Client: The target is bacterial tRNA-(Ms[2]io[6]A)-hydroxylase: MTSTLLAGLPLICETSSDWAPLALANLDEVLRDHAWCEYKAASAGLGLMARFPEHEFLHRPMVALVQEEMLHFRQVTDLLKNRKVALGPPPVDPYVKKLRGLLCAKGSGIGGLGDLLIVNAFIEARSCERFRVLSRALEVGSEEDVELSGFYQRLADAEARHWESFRDLAMEVCDEKSVLTRIEEAAGIEAELLQSLPVEPRMH

The starting nanobody, numbered sequentially along its chain, is: QLQLVESGGGLVQAGGSMRLSCAASRNIEFFLVGWHRQAPGKQRELVAKIYKTLISYADSVKGRFTISRDNTKNTVYLQMNSLKVEDTAVYYCAALGGRPGEVYWGQGTQVTVSS

Computed backbone of the complex, before any changes:
């Protein structure tokens, strides 16, 4: 059965049904990880611009992405403050680390910047799906949880736009057919990776 | 699909005790299950929730209510002690699991605490 959770995304595997109950039982940990995920997404955009200054097509989309991700970071840190939860240090993100290693392996993809853009596309897509899952689950909680549900719905819409932006940027460096073929390959790799990881109270 | 049926509600005097049951149509061991209540003219509120060994309660019921589960019977319980008139409400159980982001609700059971 095709779920609206995956609608418009390149993903072929839904988040484990065990994740949302765990996330709601440990919401402060998820919020902390989420804040850092937004920060790391902004950092990735800054890094792409610095690493590939000759690719001017990156500049405006990455500036826009960085600005939006930092706004989201502030919004989540405001939520943490209102809940009297310290931000804490950035946690390790095994999903992102392993996905990058798998998709950017030497000789196994469309190369260089193209594969890096596809990695970021999948990170944004998985975040979108996780935000959709969490938004639905929060609708049945406390009044605070219901308000948070709306916030996550809006973030899911943003992440959907971000994945499309990274996909489109990849088409600036490789032909469309190669990019689409790589996305199909990457979807399988991402699905196997996701299923191999323990279910933990983190955004990813 | 998951069906939830609450039972055990009724009329009880203030200071009394009552146990609610939420029977599930299938195994709910890895579901997050919560008891909610809605008093007349009030918004629904979360009373207690359980996920594996993780339990939490609303401040208004701490020390008086206990949530527990029996996975062999696919049932979650709410033991309510030292009941107060303000505990009068329809009590619902809700379960999250099985499918990502889907929440299942029972029909509710009335609890009336008389003074």
């Amino acid at each position: 059965m095709t779920s609206t959770l995956l609608a418009g995304l390149p993903l072929i595997c839904e988040t484990s049904s065990d994740w949302a109950p765990l996330a709601l039982a440990n919401l402060d940990e998820v919020l902390r990880d989420h804040a850092w995920c937004e920060y790391k997404a902004a950092s990735a955009g800054l890094g792409l611009m610095a690493r590939f200054p000759e690719h001017e097509f990156l500049h405006r989309p990455m500036v826009a992405l960085v600005q939006e991700e930092m706004l989201h970071f502030r919004q989540v840190t405001d939520l943490l403050k209102n809940r009297k939860v310290a931000l804490g240090p950035p946690p390790v993100d095994p999903y992102v680390k392993k996905l990058r290693g798998l998709l950017c392996a030497k000789g196994s993809g469309i190369g260089g910047l193209g594969d890096l853009l596809i990695v970021n596309a999948f990170i944004e897509a998985r975040s979108c799906e996780r935000f959709r899952v969490l938004s639905r689950a929060l609708e049945v909680g406390s009044e605070e949880d219901v308000e948070l549900s709306g916030f996550y719905q809006r973030l899911a819409d943003a992440e959907a736009r971000h994945w499309e932006s990274f996909r489109d940027l990849a088409m600036e460096v490789c032909d469309e057919k190669s990019v689409l073929t790589r996305i199909e390959e990457a979807a399988g790799i991402e699905a196997e990776l996701l299923q191999s990881l323990p279910v933990e109270p983190r955004m990813h | 699909q998951l069906q939830l049926v609450e039972s055990g509600g009724g009329l009880v005097q203030a200071g009394g005790s009552m146990r609610l049951s939420c029977a599930a149509s299938r195994n709910i061991e890895f579901f997050l299950v919560g008891w909610h209540r809605q008093a007349p003219g009030k918004q629904r509120e979360l009373v207690a929730k359980i996920y594996k060994t993780l339990i939490s309660y609303a401040d208004s019921v701490k020390g008086r209510f206990t949530i527990s589960r029996d996975n062999t019977k696919n049932t979650v319980y709410l033991q309510m002690n030292s009941l107060k008139v303000e505990d009068t409400a329809v009590y619902y159980c809700a379960a999250l699991g099985g499918r990502p982001g889907e929440v299942y609700w029972g029909q509710g059971t009335q609890v009336t605490v008389s003074s």

Consultant: All structures and effects on binding here are computed, not measured.

Client: I'm thinking about F30N+P100L for the binder. Worth it?

Consultant: Probably not; binding is predicted to fall. CDR1 trades an aromatic ring for an amide, and CDR3 loses a rigid proline. Neither this variant nor the start has a reliable placement on the target, so contacts cannot explain the decline. The start remains the template, the design each step builds on.

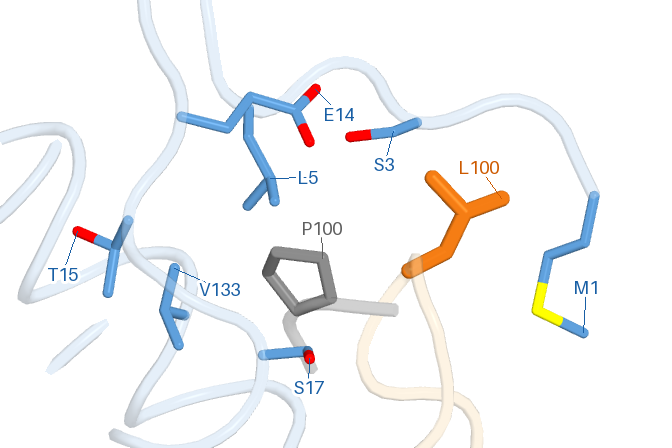
P100L is shown with target L5, T15 and S17, with the old side chain gray, the new one orange and target residues blue. Each close-up shows one of several predicted models, with close polar atoms joined by dashes; the description keeps to bonds found in a majority of the models.

Client: Should I expect F31M+P100L to boost binding?

Consultant: No, expect a decline. The same CDR3 leucine now accompanies a flexible methionine in CDR1, and the placement stays uncertain. P100L is common to both declines, but neither isolates it.

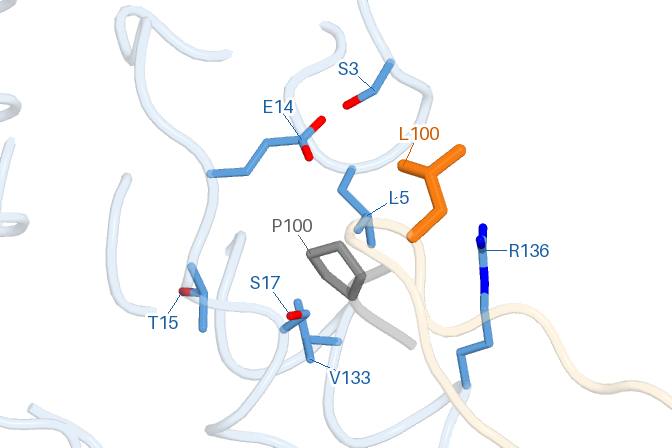
P100L is shown with target E14, S17, V133 and R136.

Client: Is L32V+R99F a gain-of-affinity pair?

Consultant: No, it reduces predicted affinity. It shortens a CDR1 side chain and replaces a positive charge in CDR3 with a ring. No dependable interface emerges to tell us why.

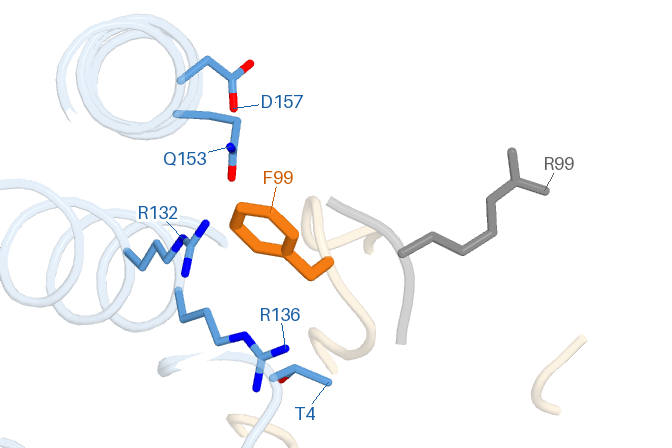
R99F is shown with target R132, R136 and Q153, the old binder overlaid on the new pose.

Client: Describe the change in predicted affinity from L96V+P100R.

Consultant: Predicted affinity falls. Both substitutions are in CDR3, one trimming a hydrophobic side chain and the other adding a long, charged one. The binding position is still unresolved, and the template stays.

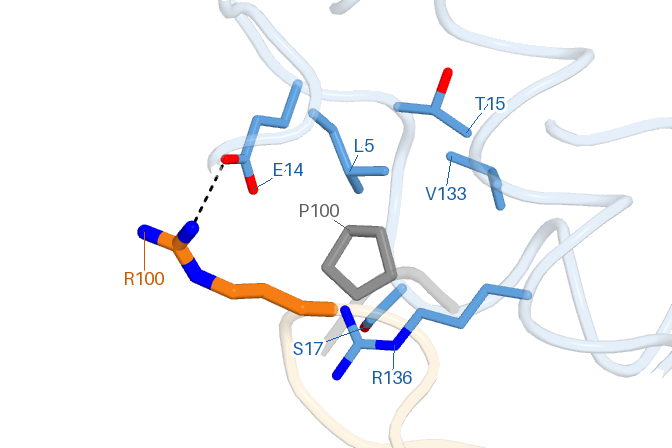
P100R is shown with target E14, T15, S17 and V133.

Client: Relative to the template, would L54I+L96V raise or lower binding?

Consultant: Raise it greatly, the prediction says, and this becomes the template. The nanobody now has a defined position: I54 in CDR2 rests against target A25, and V96 in CDR3 against target P21 and L24. Compact, branched hydrophobic side chains plausibly suit this nonpolar helical surface. L96V did not help alongside P100R, so I cannot credit it alone.

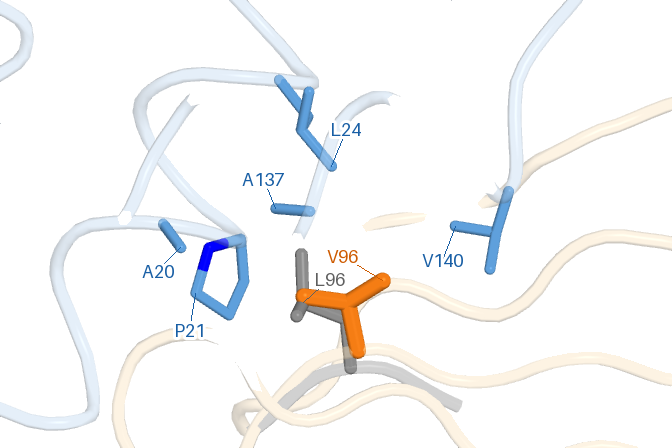
L96V is shown with target A20, P21, L24, A137 and V140.

Client: What about Y51L+G101D? Worth it?

Consultant: Probably not; binding is predicted to fall sharply. In the template, Y51 in CDR2 lies against target P21, L22 and A25, while G101 in CDR3 grazes target V133 and R136. The variant has no clear placement. Losing the broad ring could be responsible, as could putting a charge where there was no side chain.

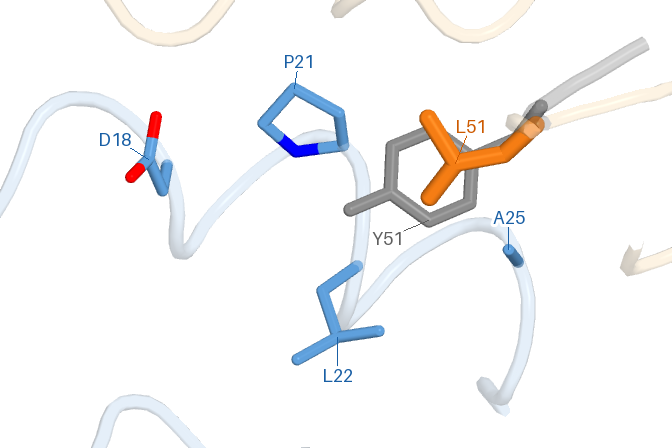
Y51L is shown with target D18, P21, L22 and A25.

Client: Should I expect V96L+R99P to boost binding?

Consultant: No, expect a steep decline. Binder V96 sits against target P21 and L24, whereas binder R99 only brushes target S17. With both replaced, the interface becomes uncertain. Leucine may fit poorly where valine sits, though proline could also reshape CDR3. The template stays.

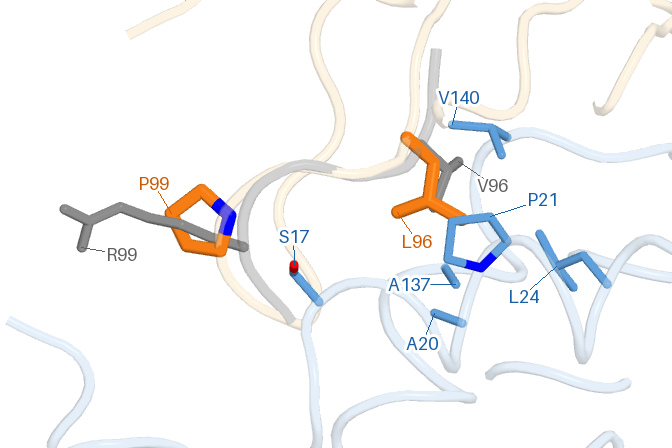
V96L+R99P is shown with target S17, P21, L24 and V140.

Client: Is F30K+E102D a gain-of-affinity pair?

Consultant: Yes, predicted affinity improves, and both substitutions join the template. In CDR1, F30 only skims target D18 and P21, but K30 forms a salt bridge with D18. In CDR3, E102 has no consistent partner, while the shorter D102 pairs with target R136. Matching these charges seems to outweigh framework H36 losing its hydrogen bond to the target's V140 backbone and its contact with target G141.

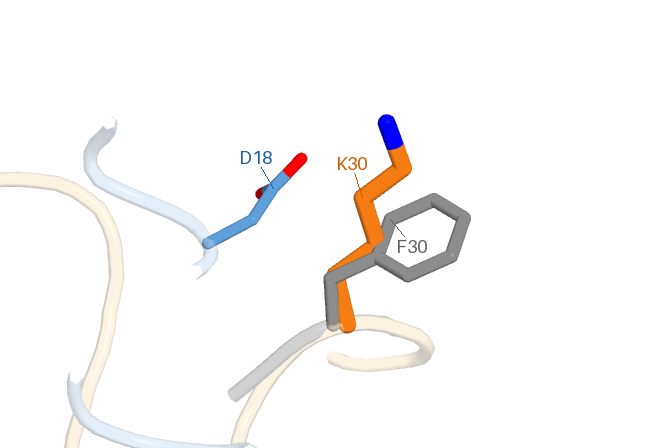
F30K is shown with target D18.

Client: Describe the change in predicted affinity from R99P+G101N.

Consultant: Predicted affinity rises, giving a new template. Binder P99 settles against target S17, which arginine hardly reached. Binder G101 has a backbone hydrogen bond to target A137 in the outgoing template; N101 instead bonds to the backbone of target T15, in a loop. Framework H36 gains contact with target V140, and framework L46 with target G141 and S142, although binder P100 leaves target L5, S17 and V133.

Proline may steady CDR3 while the amide finds an exposed backbone partner. Since R99P is tolerated here, V96L looks the likelier cause of the earlier decline.

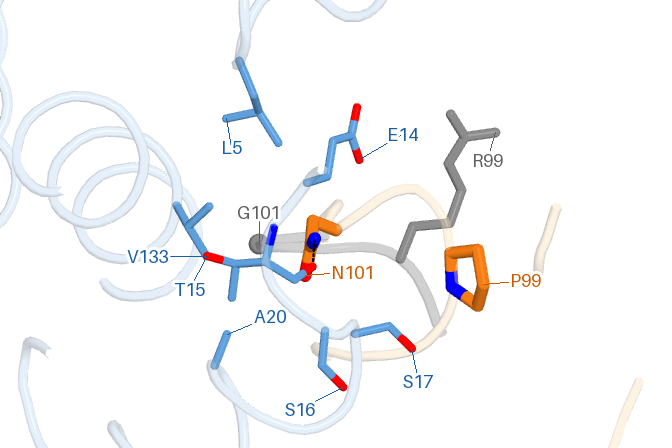
R99P+G101N is shown with target T15, S16, S17 and A20.

Client: Relative to the template, would K30M+Y51L raise or lower binding?

Consultant: It is expected to lower it substantially. Uncharged M30 loses the salt bridge and merely grazes target D18 and P21. Binder L51 still meets target P21, L22 and A25. Binder N101 gains hydrogen bonds to the backbone of target S16 and A20, but binder L46 loses target G141 and S142, and binder V96 loses A20. The missing charge pair is a plausible cause, though the lost ring may matter too.

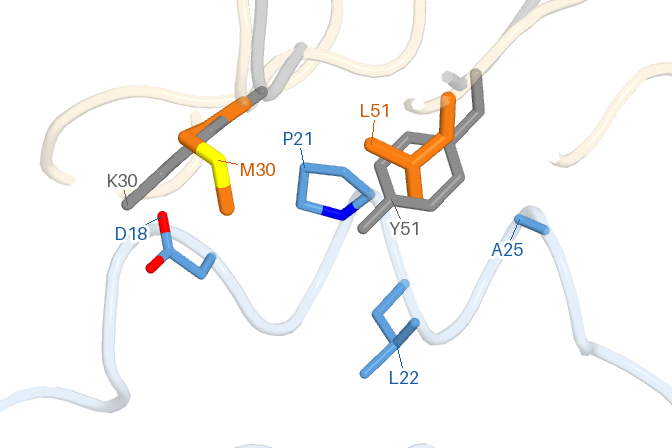
K30M+Y51L is shown with target D18, P21, L22 and A25.

Client: I'm considering Y51A+N101Q. Worth it?

Consultant: Probably not; weaker binding is predicted. Binder A51 keeps only a faint touch on target A25. The longer Q101 lies against target S17 and V133, without asparagine's hydrogen bond to target T15. Binder V96 also loses target A20, P21 and V140. Gains elsewhere, including a hydrogen bond from the binder's G98 backbone to target S17, apparently fail to compensate.

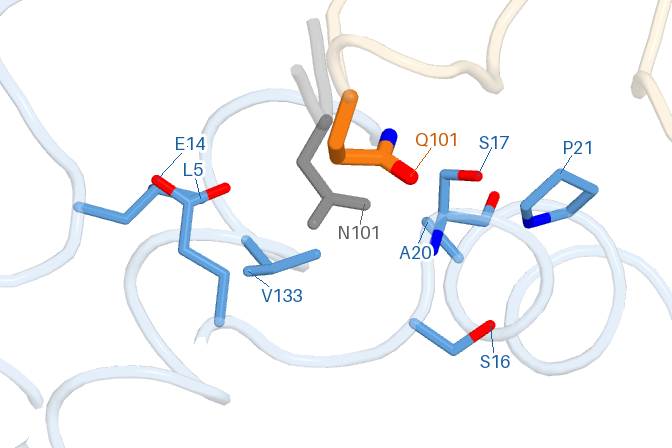
N101Q is shown with target S16, S17, A20 and V133.

Client: Should I expect F31M+V96W to boost binding?

Consultant: No, expect a large drop. F31 in CDR1 scarcely meets target P21, but binder V96 nestles among target A20, P21, L24, A137 and V140. The variant cannot be placed reliably. Tryptophan is probably too bulky for that space, though F31M's share is unknown.

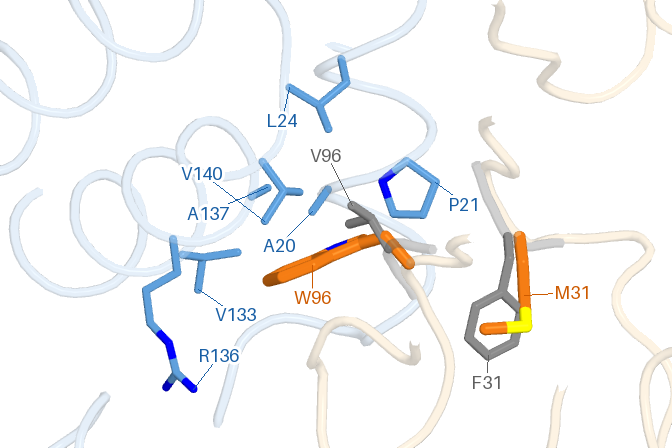
F31M+V96W is shown with target A20, P21, L24, A137 and V140.

Client: Is A95Y+D102W a gain-of-affinity pair?

Consultant: No, it greatly reduces modelled affinity. In the template's CDR3, A95 lightly touches target V140 and D102 pairs with target R136. With two large aromatics there, no trustworthy interface remains. Crowding, loss of the negative charge, or both could explain it.

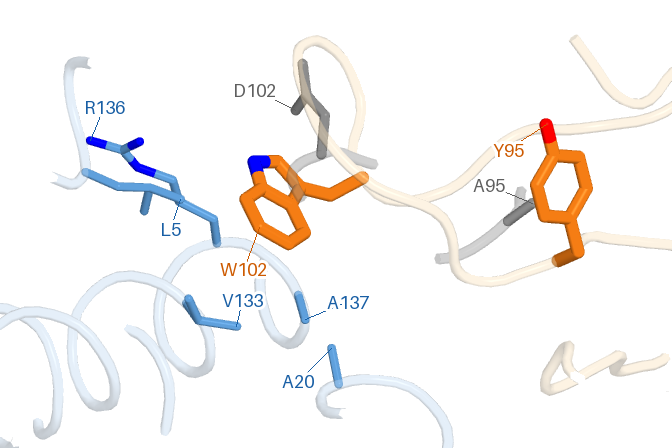
A95Y+D102W is shown with target V133, R136 and A137.

Client: Describe the change in predicted affinity from Y51F+P99L.

Consultant: Predicted affinity falls steeply. Binder F51 retains target P21, L22 and A25, and binder L99 retains target S17, so local contacts don't explain it. The nanobody shifts, however. Its H36 and L46 lose their hold on the target's V140 to S142 loop, while its Q43, V103 and W105 pick up target E143, A137 and G141, respectively. The tyrosine hydroxyl or proline's rigidity may help maintain the template's orientation.

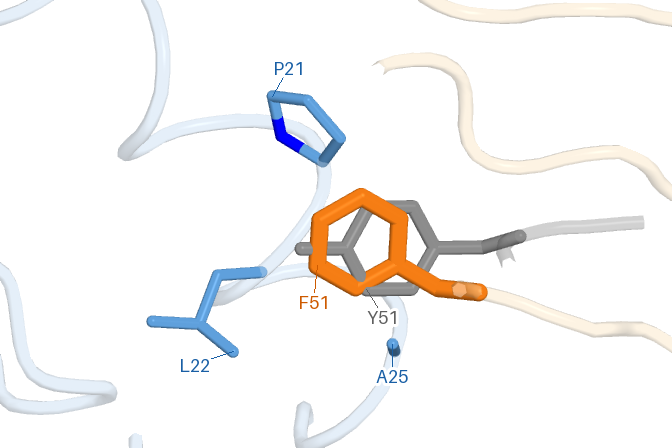
Y51F is shown with target P21, L22 and A25.

Client: Relative to the template, would L32K+Y51V raise or lower binding?

Consultant: Lower it considerably, by the prediction. L32 in CDR1 covers target P21 and L24, next to the patch under binder Y51, and the variant has no settled position. Lysine would bring a charge onto nonpolar surface, and valine would cover less than tyrosine; either could undermine the fit.

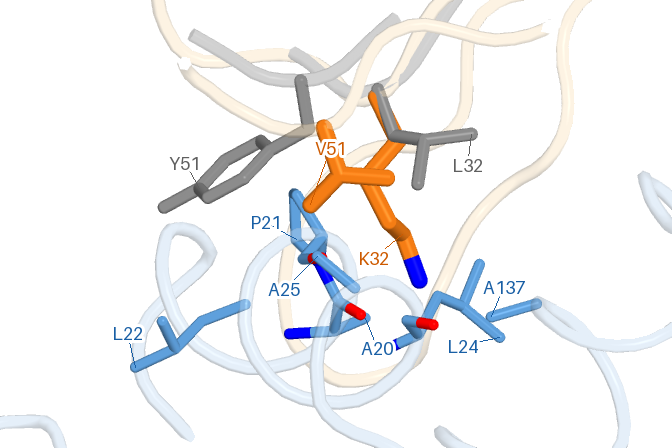
L32K+Y51V is shown with target P21, L22, L24 and A25, the variant overlaid on the template's pose.

Client: Which design comes out best, and what does this target want?

Consultant: The best carries F30K+L54I+L96V+R99P+G101N+E102D. It has a confidently modelled interface and is predicted to bind far better than the start: QLQLVESGGGLVQAGGSMRLSCAASRNIEKFLVGWHRQAPGKQRELVAKIYKTIISYADSVKGRFTISRDNTKNTVYLQMNSLKVEDTAVYYCAAVGGPPNDVYWGQGTQVTVSS

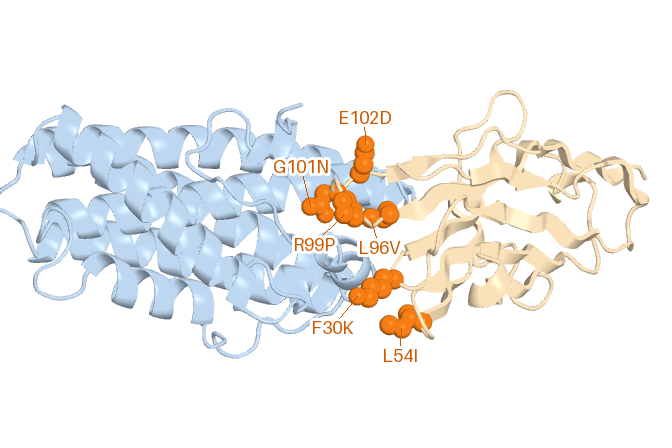
The final complex is shown with the target pale blue, the binder pale orange and side chains that differ from the start as orange spheres.

Consultant: The predictions favor a snug hydrophobic center with matched polar partners around it. On the binder, that means compact V96 among target A20, P21, L24, A137 and V140, with nonpolar L32 and the Y51 ring against the target's P21 to A25 helical stretch. I54 arrives with V96, but is not among the final contacts. Binder H36, A94, V103 and W105 gather around target V140, and binder L46 meets the adjoining loop.

Around that center, they favor a positive charge at binder position 30 for target D18, a short acid at 102 for target R136, a short amide at 101 for the target's T15 backbone, and proline at 99 against target S17.

They disfavor extra bulk at binder positions 95 and 96, a charge at 32, replacing Y51, and giving up either salt bridge. Because every step pairs two substitutions, these preferences for individual positions remain inferences.